Student: The target is a DUF4189 domain-containing protein from an unclassified Dyella, possibly just one domain of it: MRYLSRWGSIATSNTTQKMGVSFGELSQSIAQRNAMERCASPDCRIDFTYRDQCVAVAWGATYSSMSSAMTVDEASAISMKRCRKKTSDCQIVYTECSPAEQVP

The starting binder is a nanobody: QVQLVESGGGLVQAGGSLRLSCAASGITVPIYFMGWYRQAPGKERELVAGINWRSGSTYYADSVKGRFTISRDNAKNTVYLQMNSLKPEDTAVYYCAALVGDYSLQLYWGQGTQVTVSS

In silico complex, binder last:
């Protein structure tokens, strides 16, 4: 029984407030390229890349955090904890999973 | 084209209540988050309350906990903010915001609705 890694990535733009996301991609470079293309702005940058896990994004007034873990609940708890260390008004705004794919 | 339309603002005496509504139209892709921000004159815009659209989990700023309640109607792509026990410091323009998209997520803003709480 074999597993193939599946990658996800998040790119953001401060000027347009767009967020390009990817998940389930075959490689890190594909995940990052697709996230950047979907963010679609000159000031886009990769903020987070993960593999075989779930991601959670927390937004607060003056800070955002992104963390990954095996479940959405765990990733959300980590992101909220990190966000709350910096600011008081944190909220989970995006979650996604990119689990490894089992193949014959 | 995504549009957010707020309603329900106005003038109210301290201790009073208001209910804000925000209807999202032009939604052809998933909503990830909807929430309420506010901005008082000379201050930065701050998140007041929000709903994660996938989980239904809610958030409240410490300054409004126990007084404000956010809720939603998924079928109408509408979020509500019930504001009770209003204080003069709640005076601000209240903005609806939504994070919407498929793989290209965009934060959209409403026009704002004025809430004024007199003492």
């Amino acid at each position: 029984m074999r597993y193939l890694s599946r990658w996800g990535s998040i790119a953001t733009s401060n000027t347009t407030q767009k967020m390009g996301v990817s998940f389930g991609e075959l490689s890190q470079s594909i995940a990052q390229r697709n996230a950047m293309e979907r963010c679609a702005s000159p000031d886009c940058r990769i903020d987070f890349t993960y593999r075989d896990q779930c991601v959670a994004v927390a937004w607060g007034a003056t800070y955002s955090s992104m963390s990954s873990a095996m479940t959405v609940d765990e990733a959300s708890a980590i992101s909220m904890k990190r966000c709350r260390k910096k600011t008081s008004d944190c909220q989970i705004v995006y979650t996604e999973c990119s689990p490894a794919e089992q193949v014959p | 084209q995504v549009q957010l339309v707020e309603s329900g603002g106005g003038l109210v005496q301290a201790g009073g209540s208001l209910r804000l509504s925000c209807a999202a139209s032009g939604i052809t892709v998933p909503i990830y988050f909807m929430g309420w921000y506010r901005q008082a004159p000379g201050k930065e815009r701050e998140l007041v309350a929000g709903i994660n659209w996938r989980s239904g989990s809610t958030y409240y700023a410490d300054s409004v906990k126990g007084r404000f309640t956010i809720s939603r109607d998924n079928a109408k792509n509408t979020v509500y903010l019930q504001m009770n026990s209003l204080k003069p410091e709640d005076t601000a323009v209240y903005y609806c915001a939504a994070l919407v998209g498929d793989y290209s997520l965009q934060l959209y803003w409403g026009q704002g609705t004025q809430v004024t709480v007199s003492s």

With each chain numbered sequentially, where do they meet?

Tutor: Mostly along the target's strands. The binder's CDR3 pairs backbones with target Met19 and Val21 and reaches helical Arg38, while CDR1 and CDR2 meet the target from Asp89 to Glu96. All structures and outcomes here come from a model's assessment of the interface, not from measurement.

Student: Call the best design so far the template, and substitute only on the binder. What does leucine 99 to phenylalanine do, in CDR3?

Tutor: It is predicted to improve binding, and becomes the template. Leucine lies against target Trp59 and Val93; the ring keeps Val93 and reaches Met19, while binder Tyr37 picks up Trp59. A larger hydrophobic group may fill this nonpolar patch better, though binder Tyr59 loses target Gln91.

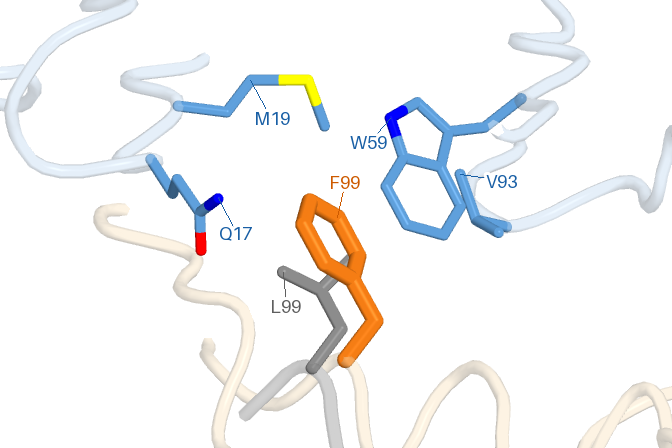
Leucine 99 to phenylalanine near target Met19, Trp59 and Val93, with the old side chain gray, the new one orange and target residues blue. Each close-up shows one of several predicted models, with close polar atoms joined by dashes; a bond that most other predictions lack is treated as absent in the text.

Student: What about tyrosine 103 to leucine with serine 104 to histidine, both in CDR3?

Tutor: That mutant underperforms in silico, so the template stays. Leucine keeps tyrosine's backbone bond to target Val21 and its packing on Phe23 and Arg38, adding side-chain contact with Val21. Histidine keeps serine's bond to the Arg38 backbone and adds target Lys18. These contacts don't explain the decline.

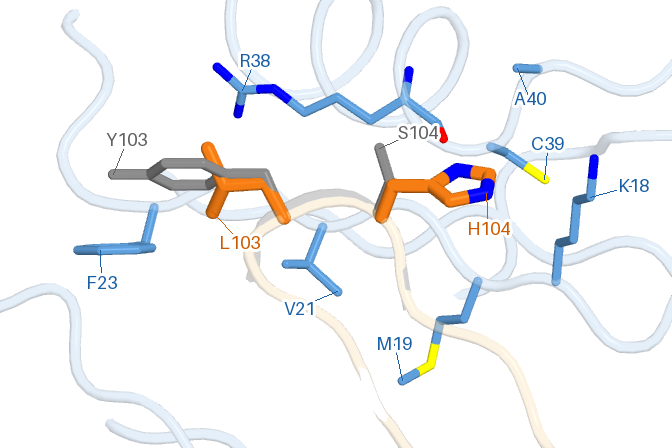
Tyrosine 103 to leucine and serine 104 to histidine, near target Lys18, Val21, Phe23 and Arg38.

Student: And phenylalanine 33 to tyrosine, in CDR1, with tyrosine 103 to isoleucine?

Tutor: Expect a weaker binder, which is not kept. Either ring at 33 rests on target Gln91 and Val93. Isoleucine retains target Val21 and Arg38 but loses Phe23. That missing aromatic contact could matter, although the substitutions aren't separated here.

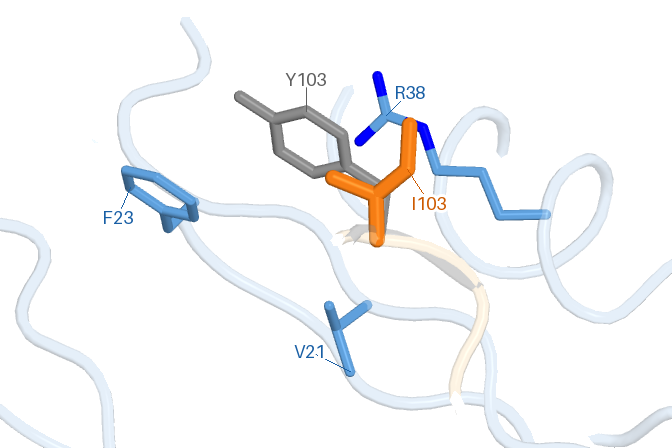
Tyrosine 103 to isoleucine, beside target Val21, Phe23 and Arg38.

Student: How does serine 104 to phenylalanine fare with leucine 105 to glutamine, also in CDR3?

Tutor: By the model, this mutant is far less likely to bind. In the template, Ser104 bonds to target Arg38, and Leu105 pairs backbones with Met19 while touching Val21 and Tyr94. The mutant cannot be placed reliably, so its contacts are unknown.

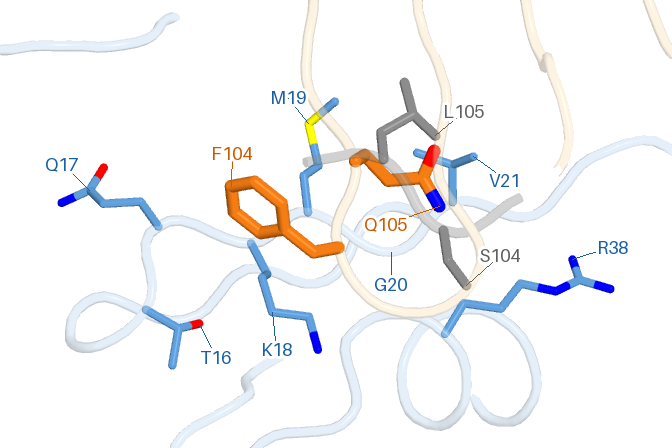
Serine 104 to phenylalanine and leucine 105 to glutamine, near target Lys18, Met19, Val21 and Arg38.

Student: And leucine 105 to glutamine alone?

Tutor: It is predicted to impair binding severely, again with no dependable pose, so this substitution suffices for such a drop. Glutamine could make the same backbone bond, but its polar amide probably suits the hydrophobic surface of target Val21 and Tyr94 poorly.

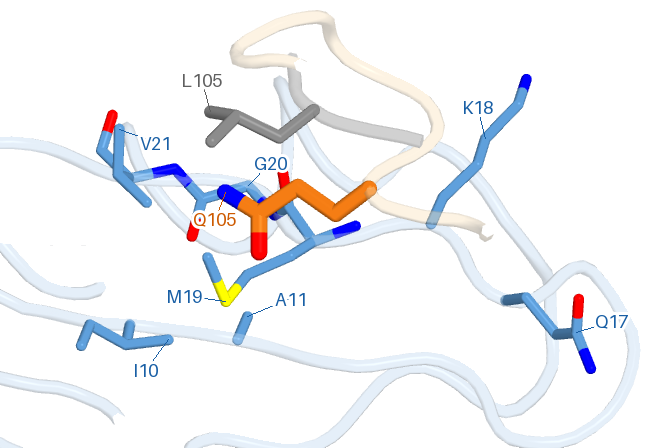
Leucine 105 to glutamine, laid onto the earlier design's pose, near target Met19, Gly20 and Val21.

Student: In CDR2, what of serine 57 to arginine with tyrosine 59 to phenylalanine?

Tutor: The pair underperforms badly in silico. The template's Ser57 only grazes target Gln91, and its Tyr59 hydrogen-bonds to the target's Ser88 backbone. Phenylalanine lacks the hydroxyl and arginine adds bulk and charge, but with the pose uncertain, neither can be singled out.

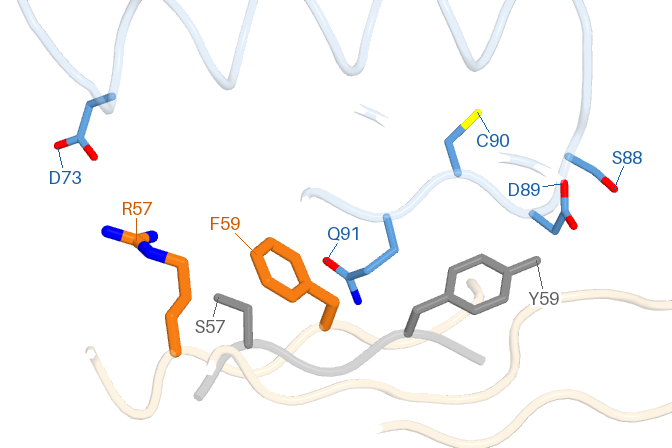
Serine 57 to arginine and tyrosine 59 to phenylalanine, near target Ser88, Asp89 and Gln91.

Student: What happens with serine 57 to threonine?

Tutor: The model makes binding less likely, so serine stays. Both side chains merely brush target Gln91, and the contacts offer no reason why an extra methyl should cost anything.

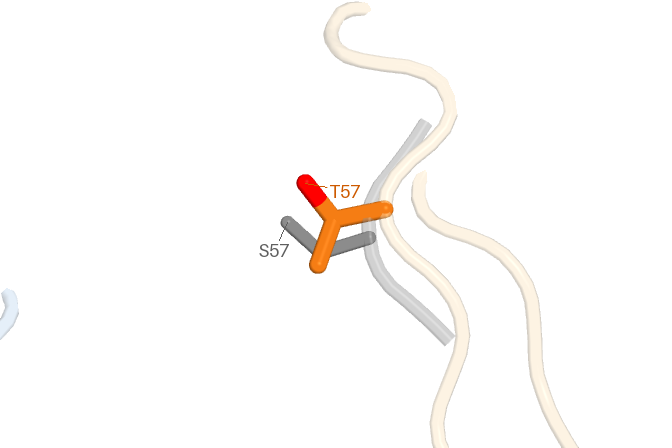
Serine 57 to threonine, with no target residue close enough to be drawn.

Student: And serine 57 to histidine with leucine 105 to tryptophan?

Tutor: This is expected to be a much weaker binder, and has no trustworthy pose. Tryptophan is hydrophobic but may be too large for leucine's place against target Val21 and Tyr94. Histidine, replacing a serine at the fringe of the site, could also contribute.

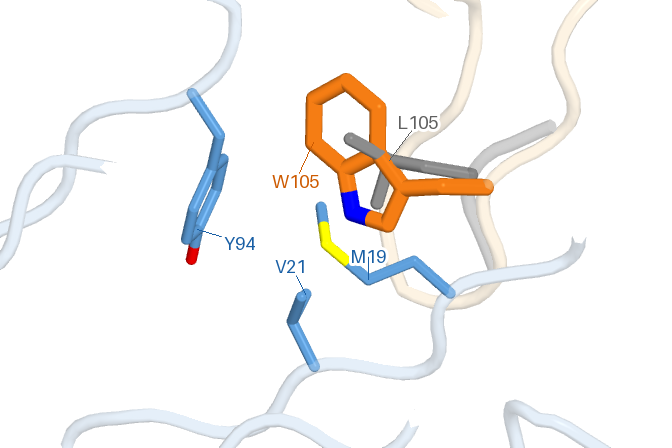
Leucine 105 to tryptophan, near target Met19, Val21 and Tyr94.

Student: How about phenylalanine 33 to isoleucine with asparagine 52 to aspartate, in CDR2?

Tutor: Together they are predicted to impair binding. Isoleucine still touches target Gln91 and Val93, but aspartate loses asparagine's bond to the target's Ile92 backbone, perhaps because it has no side-chain hydrogen to donate. Binder Arg54 and Tyr59 also lose bonds to the target backbone, and new framework contacts with target Asp89 and Gln91 apparently don't compensate.

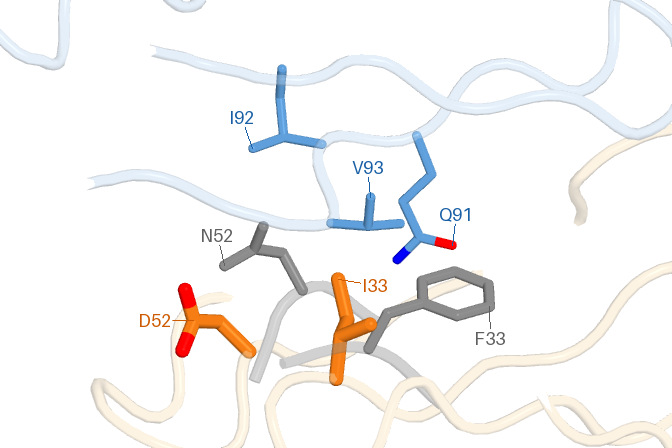
Phenylalanine 33 to isoleucine and asparagine 52 to aspartate, beside target Gln91, Ile92 and Val93.

Student: What about phenylalanine 33 to methionine with tyrosine 103 to arginine?

Tutor: In silico it underperforms the template. Methionine holds target Gln91 but loses Val93. Arginine keeps tyrosine's partners, yet puts a positive charge near target Arg38, which may repel it. Binder Arg54 also loses target Thr95, and binder Leu105 loses Val21, so several causes are plausible.

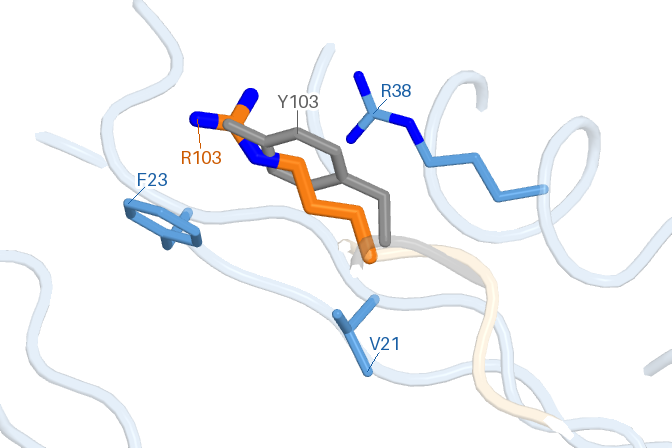
Tyrosine 103 to arginine, beside target Val21, Phe23 and Arg38.

Student: And phenylalanine 99 back to leucine, with glutamine 106 to glutamate in CDR3?

Tutor: Predicted binding is about unchanged, and the template stands. Leucine trades target Met19 for Trp59 and keeps Val93. Glutamate lies against target Lys18 as glutamine does, with no salt bridge appearing despite the opposite charges. Small effects might cancel.

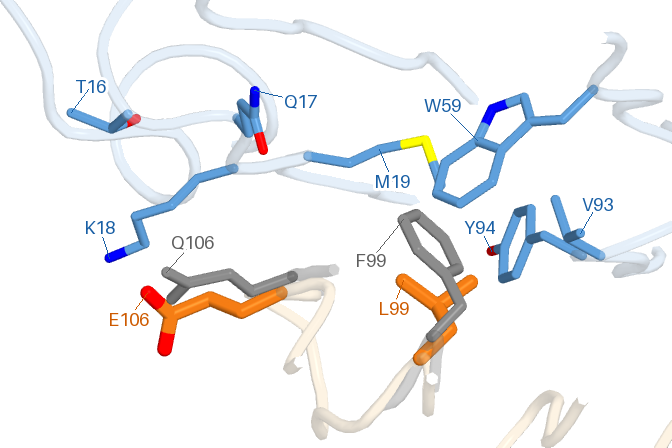
Phenylalanine 99 to leucine and glutamine 106 to glutamate, near target Lys18, Met19, Trp59 and Val93.

Student: What does tyrosine 59 to tryptophan do?

Tutor: It gives a weaker binder, by prediction. The larger ring leans on target Ser88 and Asp89 but gives up tyrosine's hydrogen bond to the Ser88 backbone. Tyrosine's size and hydroxyl may suit this polar loop better.

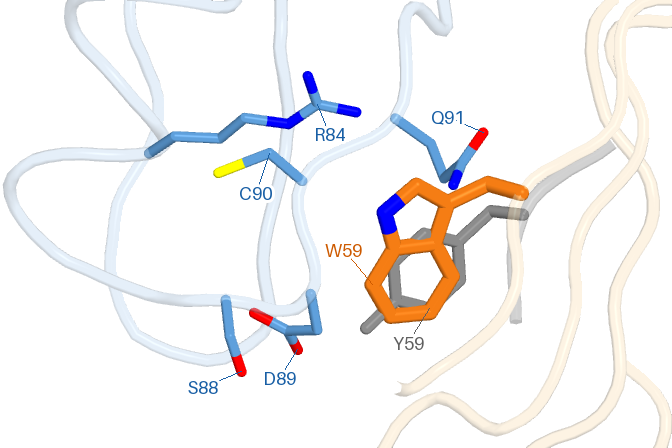
Binder tyrosine 59 to tryptophan, near target Ser88, Asp89 and Gln91.

Student: And tyrosine 103 to aspartate?

Tutor: Binding becomes far less likely, by the model, and no pose is convincing. A negative charge might seem to suit target Arg38, but tyrosine packs against that residue and Phe23. A short carboxylate presumably cannot replace that broad surface.

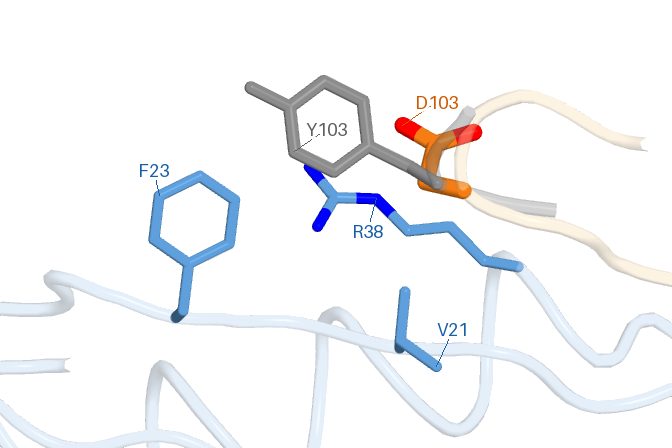
Tyrosine 103 to aspartate, near target Val21, Phe23 and Arg38.

Student: In CDR1, how does tyrosine 32 to histidine fare with phenylalanine 33 to tyrosine?

Tutor: It outperforms the template by a wide margin in silico, and replaces it. Direct partners are unchanged: target Tyr94 for 32, Gln91 and Val93 for 33. Binder Leu47 and Tyr59 now meet target Gln91, while binder Tyr37 leaves Trp59 and Tyr59 loses its Ser88 bond. Closer packing around Gln91 may help. Tyr33 also appears in an earlier, less favored pair, so neither substitution earns sole credit.

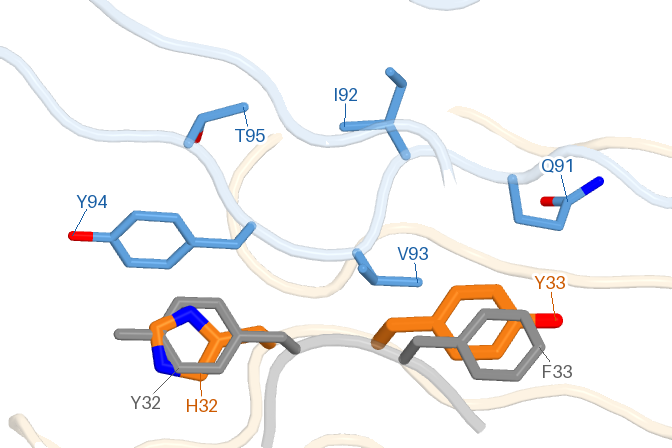
Tyrosine 32 to histidine and phenylalanine 33 to tyrosine, beside target Gln91, Val93 and Tyr94.

Student: What about tyrosine 33 to leucine with leucine 107 to methionine, in CDR3?

Tutor: That mutant is expected to bind more weakly and is set aside. Methionine covers target Trp59 as leucine does, but Leu33 keeps only Gln91, losing Val93. Binder Arg54 loses target Thr95 too, and binder Leu105 its packing on Met19. A ring at 33 may span the strand better.

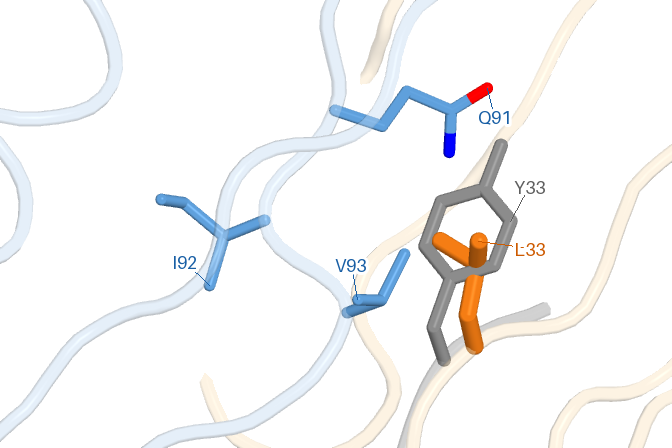
Tyrosine 33 to leucine, beside target Gln91, Ile92 and Val93.

Student: And phenylalanine 99 to leucine with serine 104 to threonine?

Tutor: These are predicted to improve binding, and both are kept. In this template phenylalanine already touches target Trp59 and Val93, as leucine does. Threonine preserves serine's bond to the target's Arg38 backbone and adds packing on Lys18. Binder Tyr33 and Tyr37 gain hydrogen bonds to target Gln91, and binder Tyr59 reaches Met80. Those additions may explain the gain, but neither substitution is isolated.

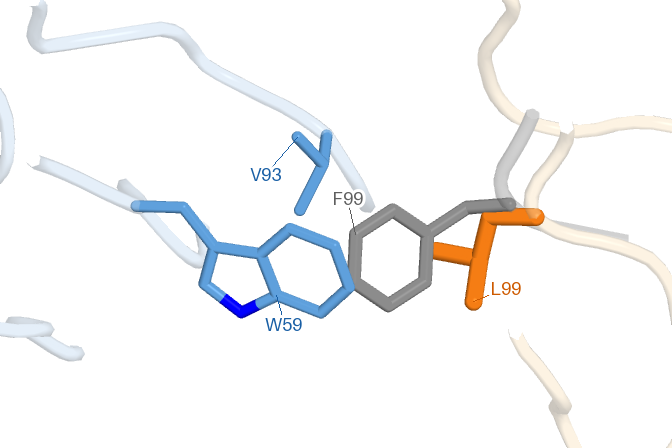
Phenylalanine 99 to leucine, against target Trp59 and Val93.

Student: Which design comes out best overall?

Tutor: That last mutant, expected to be a far stronger binder than the start. It carries His32, Tyr33 and Thr104, with leucine restored at 99: QVQLVESGGGLVQAGGSLRLSCAASGITVPIHYMGWYRQAPGKERELVAGINWRSGSTYYADSVKGRFTISRDNAKNTVYLQMNSLKPEDTAVYYCAALVGDYTLQLYWGQGTQVTVSS

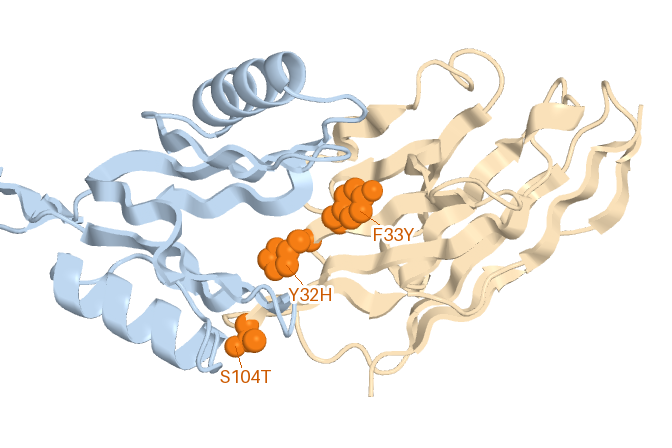
The final complex, with the target pale blue, the binder pale orange and side chains that differ from the start as orange spheres.

Student: So what does this target want from a binder?

Tutor: The predictions favor a CDR3 that pairs backbones with target Met19 and Val21, with tyrosine at 103 against Phe23 and Arg38 and a medium hydrophobic leucine at 105 against Val21 and Tyr94. The best design has a small hydroxyl side chain at 104 and leucines at 99 and 107 covering target Trp59, though phenylalanine also serves at 99.

Along the target's Gln91 to Glu96 strand, they favor binder His32 and Tyr33 together, with Asn52, Arg54 and Tyr59 bonding to the backbone and Arg54 forming a salt bridge with Glu96.

They most clearly disfavor glutamine at 105 and aspartate at 103, and also threonine at 57 and tryptophan at binder position 59. Other replacements at 103, nonaromatic residues at 33, aspartate at 52 and tryptophan at 105 look unpromising, but that evidence comes only from paired substitutions.